Designing a nanobody against a DUF4274 protein: worked questions on one interface

The target is a DUF4274 domain-containing protein from Bacillales, and the sequence shown may be one domain of it. The binder is a nanobody of 125 residues. Both chains are numbered sequentially from their first residue, not by an antibody scheme. Nobody has measured binding here: every structure and every outcome below comes from a structure prediction model.

Target sequence: MENKDISLLEELLYNTNNEKTIRRIKNIDNPIILHCFAANYNWNNGFDIPNTILENKECDLGTGLLMFHYADGYRLLESPEEVSNSPLQEWRVFMLKLQNKIMNLTFKTQNISFSPELTKIQIFKLKKRNLNISDILIKKSPGNVIDIPKI

Starting binder sequence: QVQLQESGGGLVQAGGSLRLSCAASGGTLSDYPMGWFRQAPGKEREFVAASGFLSKFGYYADSVRGRFTISRDNAKNTVYLEMNSLKPEDTAVYYCAAADDSGPNVESWFEGGFWGQGTQVTVSS

Here is the predicted structure of the unmutated complex.
Amino acid sequence: MENKDISLLEELLYNTNNEKTIRRIKNIDNPIILHCFAANYNWNNGFDIPNTILENKECDLGTGLLMFHYADGYRLLESPEEVSNSPLQEWRVFMLKLQNKIMNLTFKTQNISFSPELTKIQIFKLKKRNLNISDILIKKSPGNVIDIPKI
Amino acid sequence: QVQLQESGGGLVQAGGSLRLSCAASGGTLSDYPMGWFRQAPGKEREFVAASGFLSKFGYYADSVRGRFTISRDNAKNTVYLEMNSLKPEDTAVYYCAAADDSGPNVESWFEGGFWGQGTQVTVSS
């Protein structure tokens, strides 16, 4: 990743104007920049920006899987009804939409590998509660492992 | 066996900030959902914030949403609670907890959780 790209990530991540950030993310055509942005995003800043990443045509499956787990996808896998009934509407809507897009493989590419890093014990606990959990949500996604700068 | 030790409590003026820390020993924090709870005198221990295993998304009680932030430093085996815009109503003993359940279901935390000793936070008007 070039210094120009790191500077762009810093500018986007440190920008306090969400509307400006959303407009810029819509125009990003480099899937690696989208992935590195999602990996460094402060997930307590709401879901407008994550939704914008998800709806960018260049969003990779690996970026989708990263967002799924960083926004607590484990809870959706463990207790789907708790998520469906959650009063946290923005989180609920985002998570259910994202799960659906991953399950239906609606991403343009699968070139960035993300590993959820679930332990064998954690996977066992999930499958004990829900026997039909799809492997695509819990296993390493296809593609190349990229070096993610810490911003 | 995981053991948790809170620190960072103290006396602060209303509108001020504190950062609580919870250091773990005898286990790895990344293996557990982590949470913060608090107990004011004469009240039940109540949920404040929680974070899942891999999650960078925090869950918050309505009374603290937008003012408090839970975070982790897995390299230091430590979880934090950043508290801003503190109010006298935030006065309580704050407890760090680790549990098997990733949600804000307080019964699951009490049934299977590991708890620290607590740290006092006092907010004066």
């Amino acid at each position: 990743m070039e210094n120009k790209d790191i500077s762009l990530l810093e500018e986007l991540l440190y920008n306090t104007n969400n509307e400006k950030t959303i407009r810029r993310i819509k125009n990003i055509d480099n899937p690696i920049i989208l992935h590195c942005f999602a990996a460094n995003y402060n997930w307590n800043n709401g879901f407008d920006i994550p939704n914008t990443i998800l709806e960018n045509k260049e969003c990779d499956l690996g970026t989708g899987l990263l967002m799924f787990h960083y926004a607590d996808g484990y809870r959706l896998l463990e207790s789907p009804e708790e998520v469906s009934n959650s009063p946290l509407q923005e989180w609920r809507v985002f998570m259910l939409k994202l799960q659906n897009k991953i399950m239906n493989l609606t991403f343009k590419t699968q070139n960035i590998s993300f590993s959820p890093e679930l332990t064998k014990i954690q996977i066992f606990k999930l499958k004990k509660r829900n026997l039909n959990i799809s492997d695509i949500l819990i296993k390493k996604s296809p593609g190349n492992v990229i070096d993610i700068p810490k911003i | 066996q995981v053991q948790l030790q809170e620190s960072g409590g103290g006396l602060v003026q209303a509108g001020g900030s504190l950062r609580l820390s919870c250091a773990a020993s005898g286990g790895t924090l990344s293996d557990y959902p982590m949470g913060w709870f608090r107990q004011a005198p004469g009240k039940e221990r109540e949920f404040v914030a929680a974070s899942g295993f891999l999650s960078k998304f925090g869950y918050y009680a309505d009374s603290v949403r937008g003012r408090f932030t839970i975070s982790r430093d897995n390299a230091k085996n430590t979880v934090y609670l950043e508290m801003n815009s503190l109010k006298p109503e935030d006065t309580a003993v704050y407890y760090c907890a680790a549990a098997d359940d990733s949600g804000p279901n307080v019964e699951s935390w009490f049934e299977g959780g590991f708890w620290g000793q607590g740290t006092q936070v006092t907010v004066s008007s």

In the starting model, the binder sits mainly on its second loop, CDR2. Binder F57 packs among target W43, F47, A71 and W91, while K56 packs on W43 and Y70. Binder L54 rests on target L118, and F53 on Y74 and Q122. Binder S55 hydrogen-bonds to the backbone of target Y70, Y59 hydrogen-bonds to D72, and the backbone of G58 hydrogen-bonds to N44, as does Y60 in the framework. From CDR3, S102 hydrogen-bonds to target E78, close to which D101 places a like charge. Each candidate below changes the parent, meaning the best design so far.

What happens when CDR3 takes the mutations G103S and P104L? In the parent, both binder residues only graze target R75.

Prediction: the candidate outperforms the parent in silico and becomes the new parent. L104 now packs on target R75, while S103 makes only slight contact with E78 and E82. The larger side chain at 104 probably offers more surface to R75, though the two mutations are not separated.

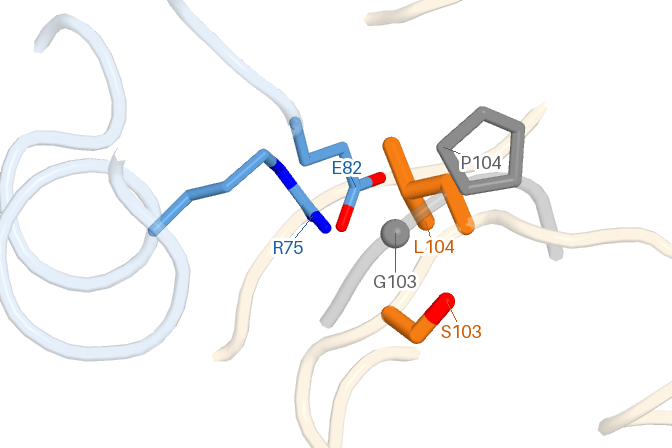
Close-up of binder mutations P104L and G103S, with old side chains gray, new ones orange, and target residues R75 and E82 blue. In every panel, a dashed line is a polar contact in that particular model; only those that persist from model to model count as bonds in the text.

Next, CDR2 receives S55L and Y59H. Parent S55 hydrogen-bonds to the backbone of target Y70 and packs on D72; Y59 hydrogen-bonds to D72 and R75 and packs on both, and on L88 and W91. Can L and H take over?

Prediction: the candidate is computed to bind far more weakly, and the parent stays. The model cannot place either new side chain with confidence. L55 cannot form the side-chain hydrogen bond of S55, which may contribute; H59's share is unknown.

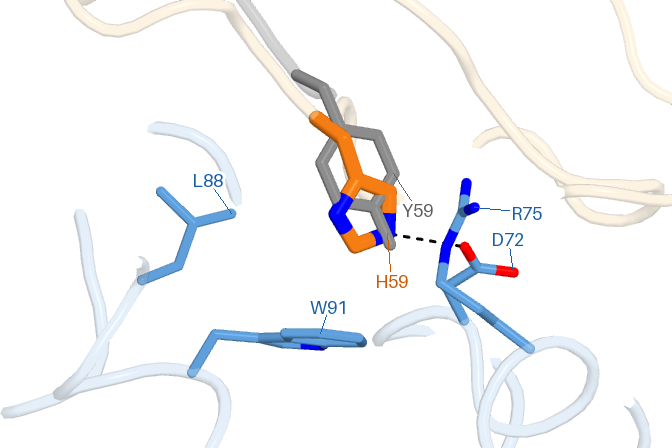
Close-up of binder mutation Y59H, with target residues D72, R75, L88 and W91.

Suppose Y59H is kept but paired with S55Y instead, on the same parent. The contacts at stake are the same: S55 with target Y70 and D72, and Y59 with D72, R75, L88 and W91. Does a polar aromatic at 55 change the answer?

Prediction: this candidate also underperforms in silico by a wide margin and is dropped. Neither Y55 nor H59 settles into a trustworthy position. Y55 can still hydrogen-bond, so its bulk may be the difficulty, but H59 is present in both candidates and could be responsible.

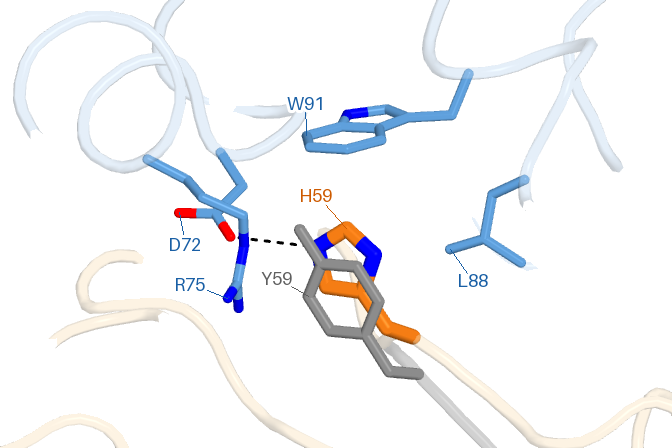
Close-up of binder mutation Y59H, here from the candidate that also carries S55Y, with target residues D72, R75, L88 and W91.

Now three mutations come together: S30A in CDR1, and L54M and S55D in CDR2. Parent S30 lightly touches target Q122, L54 packs on E117 and L118, and S55 has its hydrogen bond to the Y70 backbone and its contact with D72.

Prediction: the candidate is inferior by the score, and the parent is retained. M54 shifts to target Y70, D55 has no lasting contact, and binder K56 and F57 lose their backbone hydrogen bonds with Y70. A new salt bridge from binder D101 to target R129 does not compensate. D55 puts a negative charge near negative D72, a likely handicap, though the three mutations cannot be told apart.

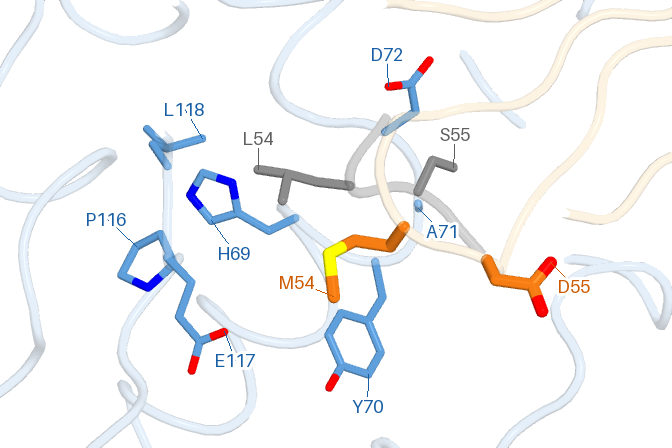
Close-up of binder mutations L54M and S55D, with target residues H69, Y70, A71, D72, P116, E117 and L118.

What do S30L in CDR1 and F57A in CDR2 do? Parent S30 just reaches target Q122. F57 packs on W43, F47, A71, L88 and W91 and shares a backbone hydrogen bond with Y70.

Prediction: binding is predicted to diminish greatly, so the parent stands. Neither replacement has a reliable pose. A57 is far smaller than F and probably leaves much of that nonpolar contact unfilled; the effect of L30 is not isolated.

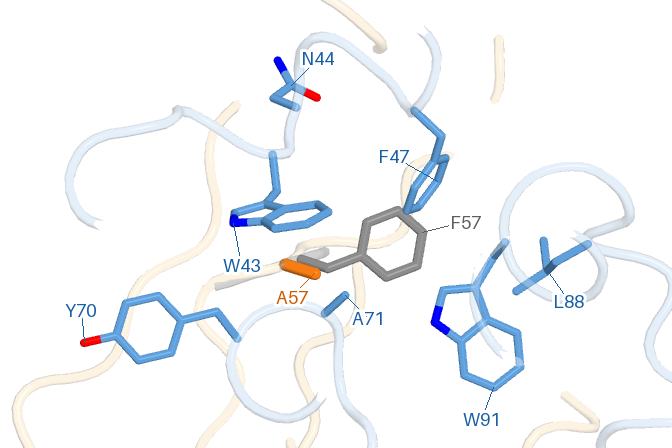
Close-up of binder mutation F57A, with target residues W43, N44, F47, Y70, A71, L88 and W91.

Consider three neighbors in CDR2: K56R, F57R and G58T. Parent K56 packs on target W43 and Y70, F57 on W43, F47, A71, L88 and W91, and both pair with the Y70 backbone. The backbone of G58 hydrogen-bonds to N44.

Prediction: the candidate is computed to be strongly unfavorable and is not carried forward. The model is unsure of all three new residues. K56R preserves the charge, whereas F57R sets a charge among mostly nonpolar target residues, a plausible main cost that this candidate cannot prove.

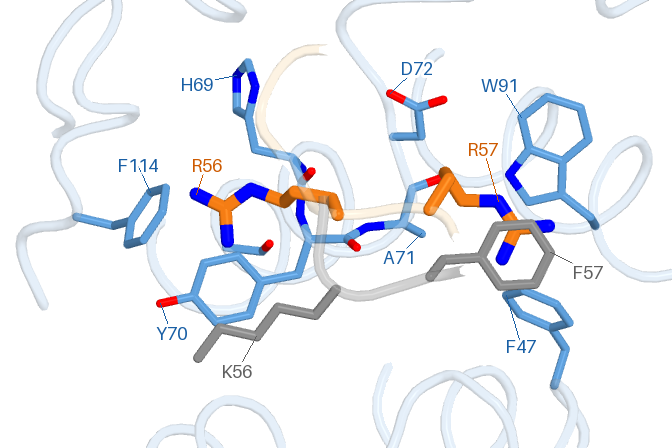
Close-up of binder mutations F57R and K56R, laid onto the earlier design's pose, with target residues F47, L66, H69, Y70, A71, D72, W91 and F114.

How well do smaller side chains serve in CDR2, with L54V and Y59S? Parent L54 packs on target E117 and L118, and Y59 touches D72, R75, L88 and W91, with hydrogen bonds to the first two.

Prediction: the candidate is expected to bind much more weakly, leaving the parent in place. Neither V54 nor S59 is confidently placed. S59 can hydrogen-bond but lacks an aromatic ring to cover L88 and W91, a probable loss; V54 may add to it.

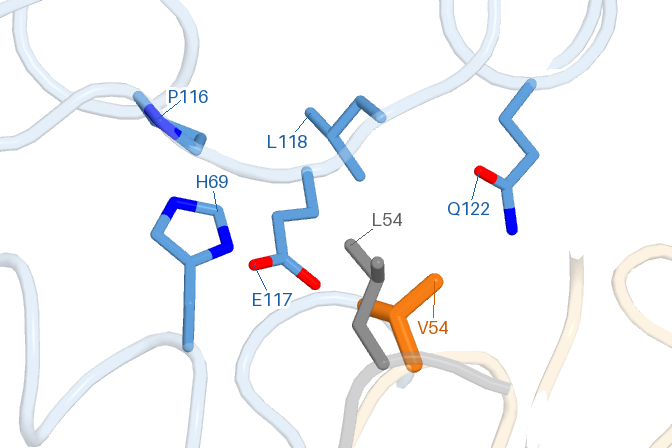
Close-up of binder mutation L54V, with target residues H69, P116, E117, L118 and Q122.

Next come G52S and Y59W in CDR2 with S102N in CDR3. Parent G52 scarcely meets target D72, Y59 has its contacts with D72, R75, L88 and W91, and S102 packs on Y74 and hydrogen-bonds to E78.

Prediction: the candidate is superior by the score and becomes the new parent. S52 gains a hydrogen bond to target D72. W59 keeps one to D72 and packs on R75, L88 and W91. The backbone of N102 hydrogen-bonds to R75, and binder D101 forms a salt bridge with R129. W's larger aromatic surface likely suits L88 and W91, but credit is shared among the three.

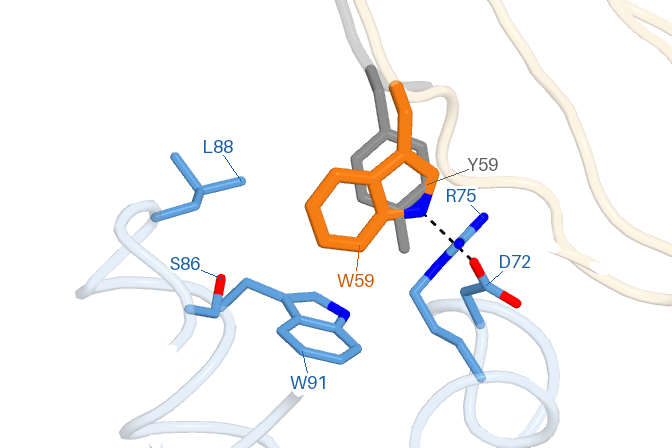
Close-up of binder mutation Y59W, with target residues D72, R75, S86, L88 and W91.

From this parent, CDR2 takes S55N and W59F. S55 now hydrogen-bonds to the backbone of target Y70 and D72; W59 hydrogen-bonds to D72 and packs on R75, L88 and W91. Is another aromatic at 59 enough?

Prediction: the candidate is predicted to bind far more weakly, and the parent remains. Both new residues lack a dependable pose. F59 is aromatic but cannot make W59's side-chain hydrogen bond, a possible reason, with N55 as a second suspect.

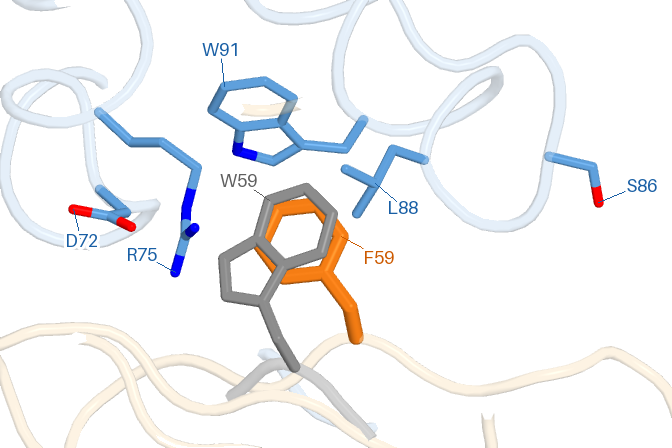
Close-up of binder mutation W59F, with target residues D72, R75, S86, L88 and W91.

F57R returns, now with D101S and N102S in CDR3. Parent F57 packs on target W43, F47, A71, L88 and W91 and pairs with the Y70 backbone, D101 bridges to R129, and the N102 backbone hydrogen-bonds to R75.

Prediction: the candidate falls far behind the parent in silico and is set aside. None of the three replacements is modelled confidently. R57 again brings charge to a largely nonpolar site, and S101 cannot form a salt bridge; either may contribute.

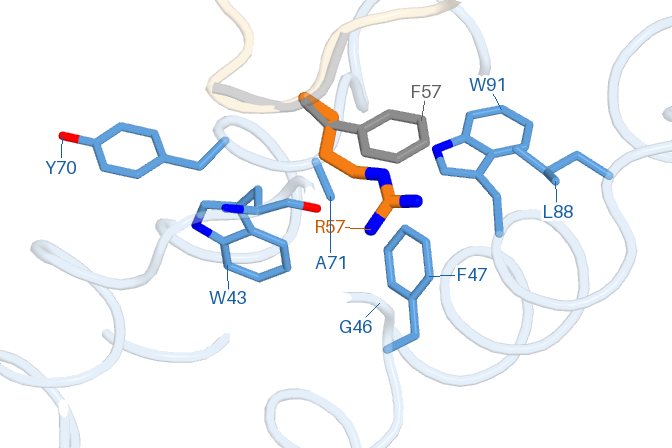
Close-up of binder mutation F57R, laid onto the earlier design's pose, with target residues W43, G46, F47, Y70, A71, L88 and W91.

What about S55T in CDR2 with N102Y in CDR3? Parent S55 hydrogen-bonds to the backbone of target Y70 and D72 and packs on D72. The N102 backbone hydrogen-bonds to R75.

Prediction: binding is computed to drop sharply, and the parent is kept. Yet T55 retains every contact of S55, and Y102 hydrogen-bonds to target D72 and packs on D72 and R75, in place of the backbone bond to R75. These contacts do not explain the result.

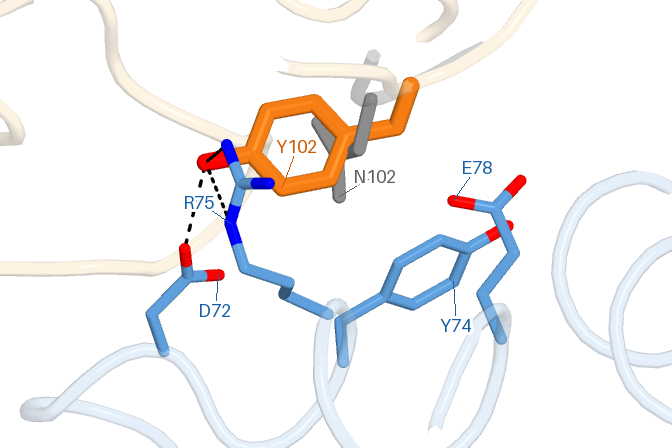
Close-up of binder mutation N102Y, with target residues D72, Y74, R75 and E78.

Three CDR2 mutations follow: S55Y, K56F and W59L. In the parent, S55 bonds to the backbone of target Y70 and D72, K56 packs on W43 and Y70, and W59 hydrogen-bonds to D72 while packing on R75, L88 and W91.

Prediction: the candidate is heavily unfavorable by computation, so nothing changes in the parent. No new side chain has a confident position. L59 is nonpolar but offers neither an aromatic ring nor a hydrogen bond, a likely weakness among three possible ones.

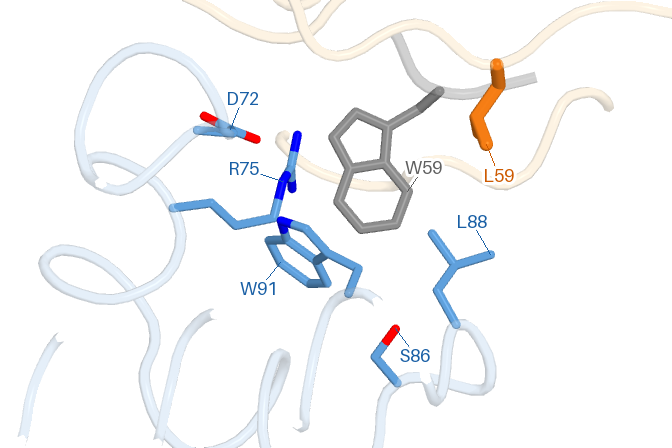
Close-up of binder mutation W59L, with target residues D72, R75, S86, L88 and W91.

Moving to CDR1, what do L29I and S30F do? Parent L29 has no steady contact with the target, and the backbone of S30 hydrogen-bonds to Q122.

Prediction: the candidate is predicted to bind more tightly than the parent and replaces it. I29 still has no steady contact, and F30 only brushes target E117 and Q122, without the former hydrogen bond. The contacts give no clear reason for the gain.

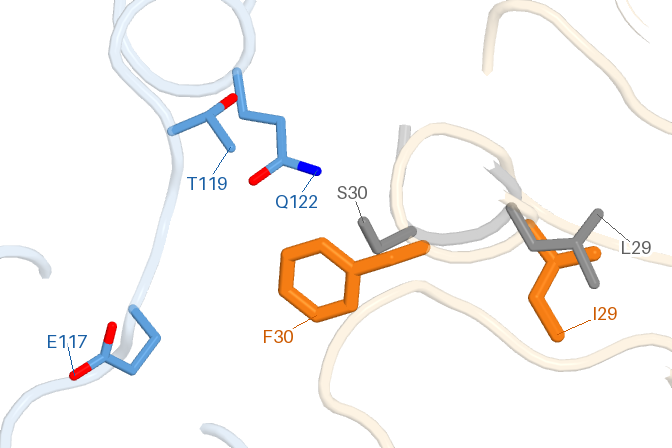
Close-up of binder mutations S30F and L29I, with target residues E117, T119 and Q122.

Now W59Y in CDR2 restores the starting residue, alongside N102A in CDR3. Parent W59 hydrogen-bonds to target D72 and packs on R75, L88 and W91. N102 packs on Y74, and its backbone hydrogen-bonds to R75 and E78.

Prediction: the candidate is inferior to the parent in silico and is not adopted. A102 keeps all of N102's contacts, and Y59 even adds a hydrogen bond to target R75 and packing on D72. Binder S55, however, loses its bond to the D72 backbone. Y's smaller aromatic surface may matter more than its added contacts.

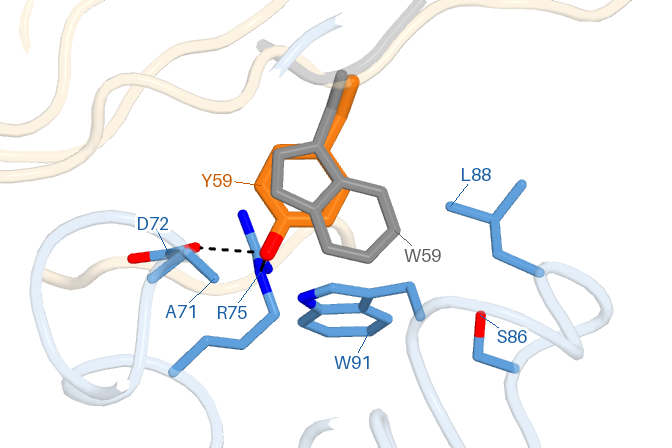
Close-up of binder mutation W59Y, here from the candidate that also carries N102A, with target residues A71, D72, R75, S86, L88 and W91.

What if W59Y is joined by G58P, its neighbor in CDR2? The parent's G58 backbone hydrogen-bonds to target N44, and W59 contacts D72, R75, L88 and W91.

Prediction: a large loss of binding is computed, and the parent holds. P58 has no steady contact, and Y59 packs only on target L88. P has no backbone N–H and is rigid, so it plausibly disturbs this stretch.

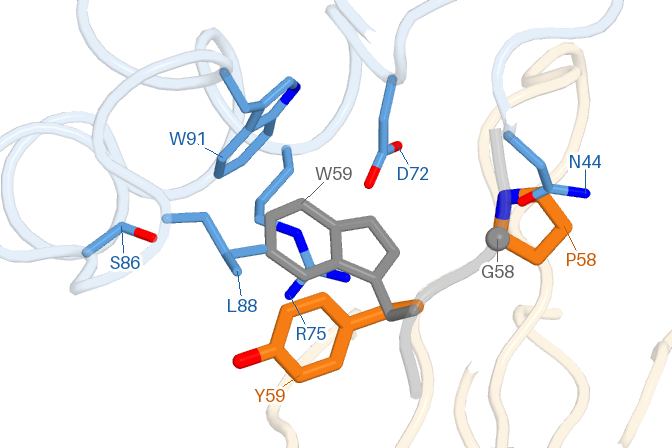
Close-up of binder mutations W59Y and G58P, with target residues N44, D72, R75, S86, L88 and W91.

W59Y is next combined with D101S in CDR3. Parent W59 has the same contacts with target D72, R75, L88 and W91. D101 forms a salt bridge with R129 but also lies near the like charge of E78.

Prediction: the candidate underperforms its parent in silico, so the parent carries on. Y59 hydrogen-bonds to target D72 and R75 and packs on D72, R75, L88 and W91; S101 barely meets E78; binder F30 gains packing on T119. Losing the salt bridge probably costs more than relieving the like charge gains, though W59Y may share the blame.

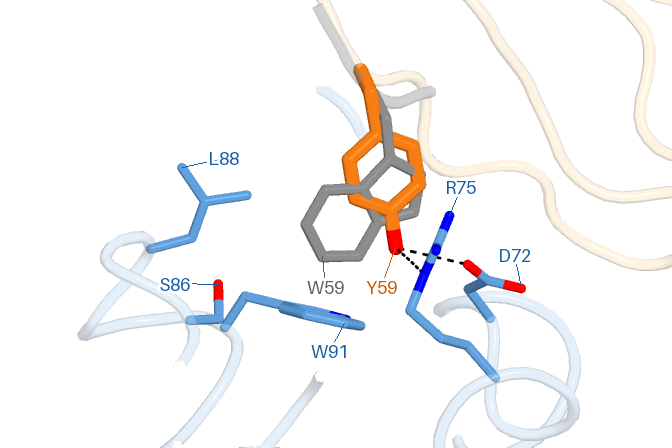
Close-up of binder mutation W59Y, here from the candidate that also carries D101S, with target residues D72, R75, S86, L88 and W91.

W59Y and N102A now reappear together with a third mutation, L54T in CDR2. Parent L54 packs on target H69, P116, E117 and L118; W59 and N102 have the contacts already described. What does the addition do?

Prediction: the candidate is expected to bind far more weakly, and the parent is unchanged. T54 keeps only target E117. Binder S55 loses its bond to the D72 backbone, F57 its packing on L88, and the A102 backbone its bond to E78, while S103 gains a hydrogen bond to E82. W59Y with N102A alone gives a smaller loss, so L54T appears to add to it, probably because T is smaller and more polar than L.

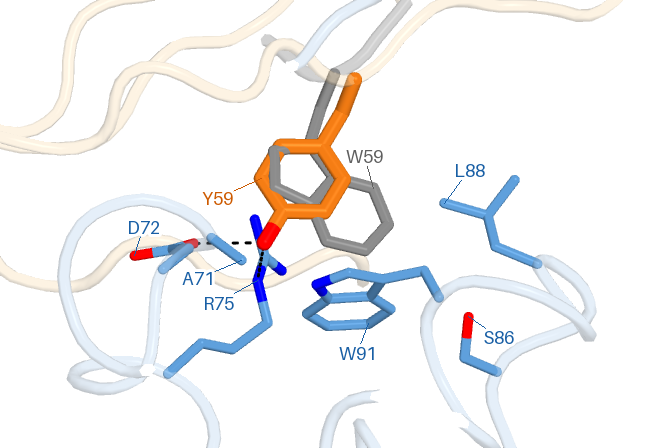
Close-up of binder mutation W59Y, here from the candidate that also carries N102A and L54T, with target residues A71, D72, R75, S86, L88 and W91.

Finally, L54S and F57R alter two CDR2 residues at once. Parent L54 packs on target H69, P116, E117 and L118; F57 packs on W43, F47, A71, L88 and W91 and pairs with the Y70 backbone.

Prediction: the candidate is far inferior by the score, and the parent survives. Neither S54 nor R57 has a reliable pose. Both replace a nonpolar side chain with a polar or charged one, a likely shared cause.

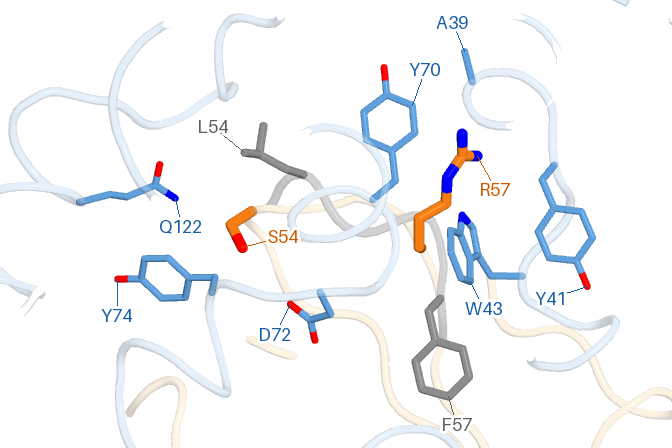
Close-up of binder mutations F57R and L54S, with target residues A39, Y41, W43, Y70, D72, Y74 and Q122.

The last parent is therefore the overall best. It differs from the start by L29I, S30F, G52S, Y59W, S102N, G103S and P104L, and is predicted to bind far more tightly than the start, through an interface modelled with moderate confidence.

Final binder sequence: QVQLQESGGGLVQAGGSLRLSCAASGGTIFDYPMGWFRQAPGKEREFVAASSFLSKFGWYADSVRGRFTISRDNAKNTVYLEMNSLKPEDTAVYYCAAADDNSLNVESWFEGGFWGQGTQVTVSS

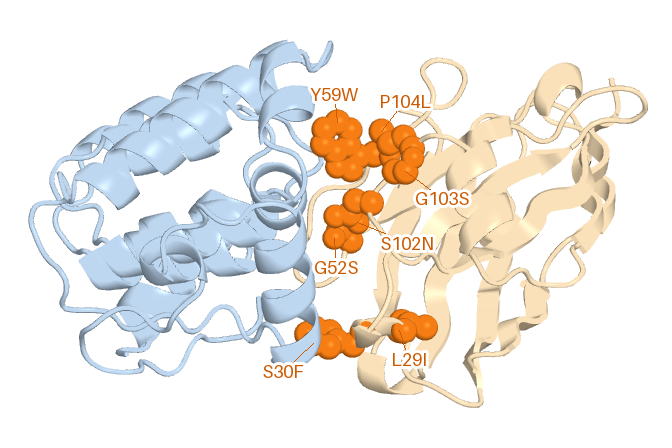
The whole final complex, with the target pale blue, the binder pale orange, and the side chains that differ from the start shown as orange spheres.

What does this target want from a binder? The predictions favor a CDR2 that carries most of the interface. Position 57 wants a large aromatic: F meets target W43, F47, A71, L88 and W91, and every candidate with A or R there does far worse, always in company. Position 54 favors L beside H69, P116, E117 and L118; M, V, T and S all appear in losing candidates, with T the best isolated. Position 59 favors an aromatic that also hydrogen-bonds to D72. W looks better than Y, while H, S, F and L appear only in large losses, though never alone.

Position 55 favors small, polar S, which bonds to the backbone of Y70 and D72. L, Y, D, N and T all coincide with losses, and T does so despite keeping the contacts. At 58, G is the safer choice, since T and P both accompany large losses. K56 is also best left alone, on thinner evidence: R and F were tried only alongside other changes.

Around CDR2, S52 can reach D72, L104 can pack on R75, and an acid at 101 can pair with R129 despite nearby E78. N102 works mainly through its backbone, and its replacements are never tested alone. F30 with I29 is favored for reasons the contacts leave open. Above all, the predictions advise against placing charge at 57, shrinking 54 or 57, or adding negative charge beside D72.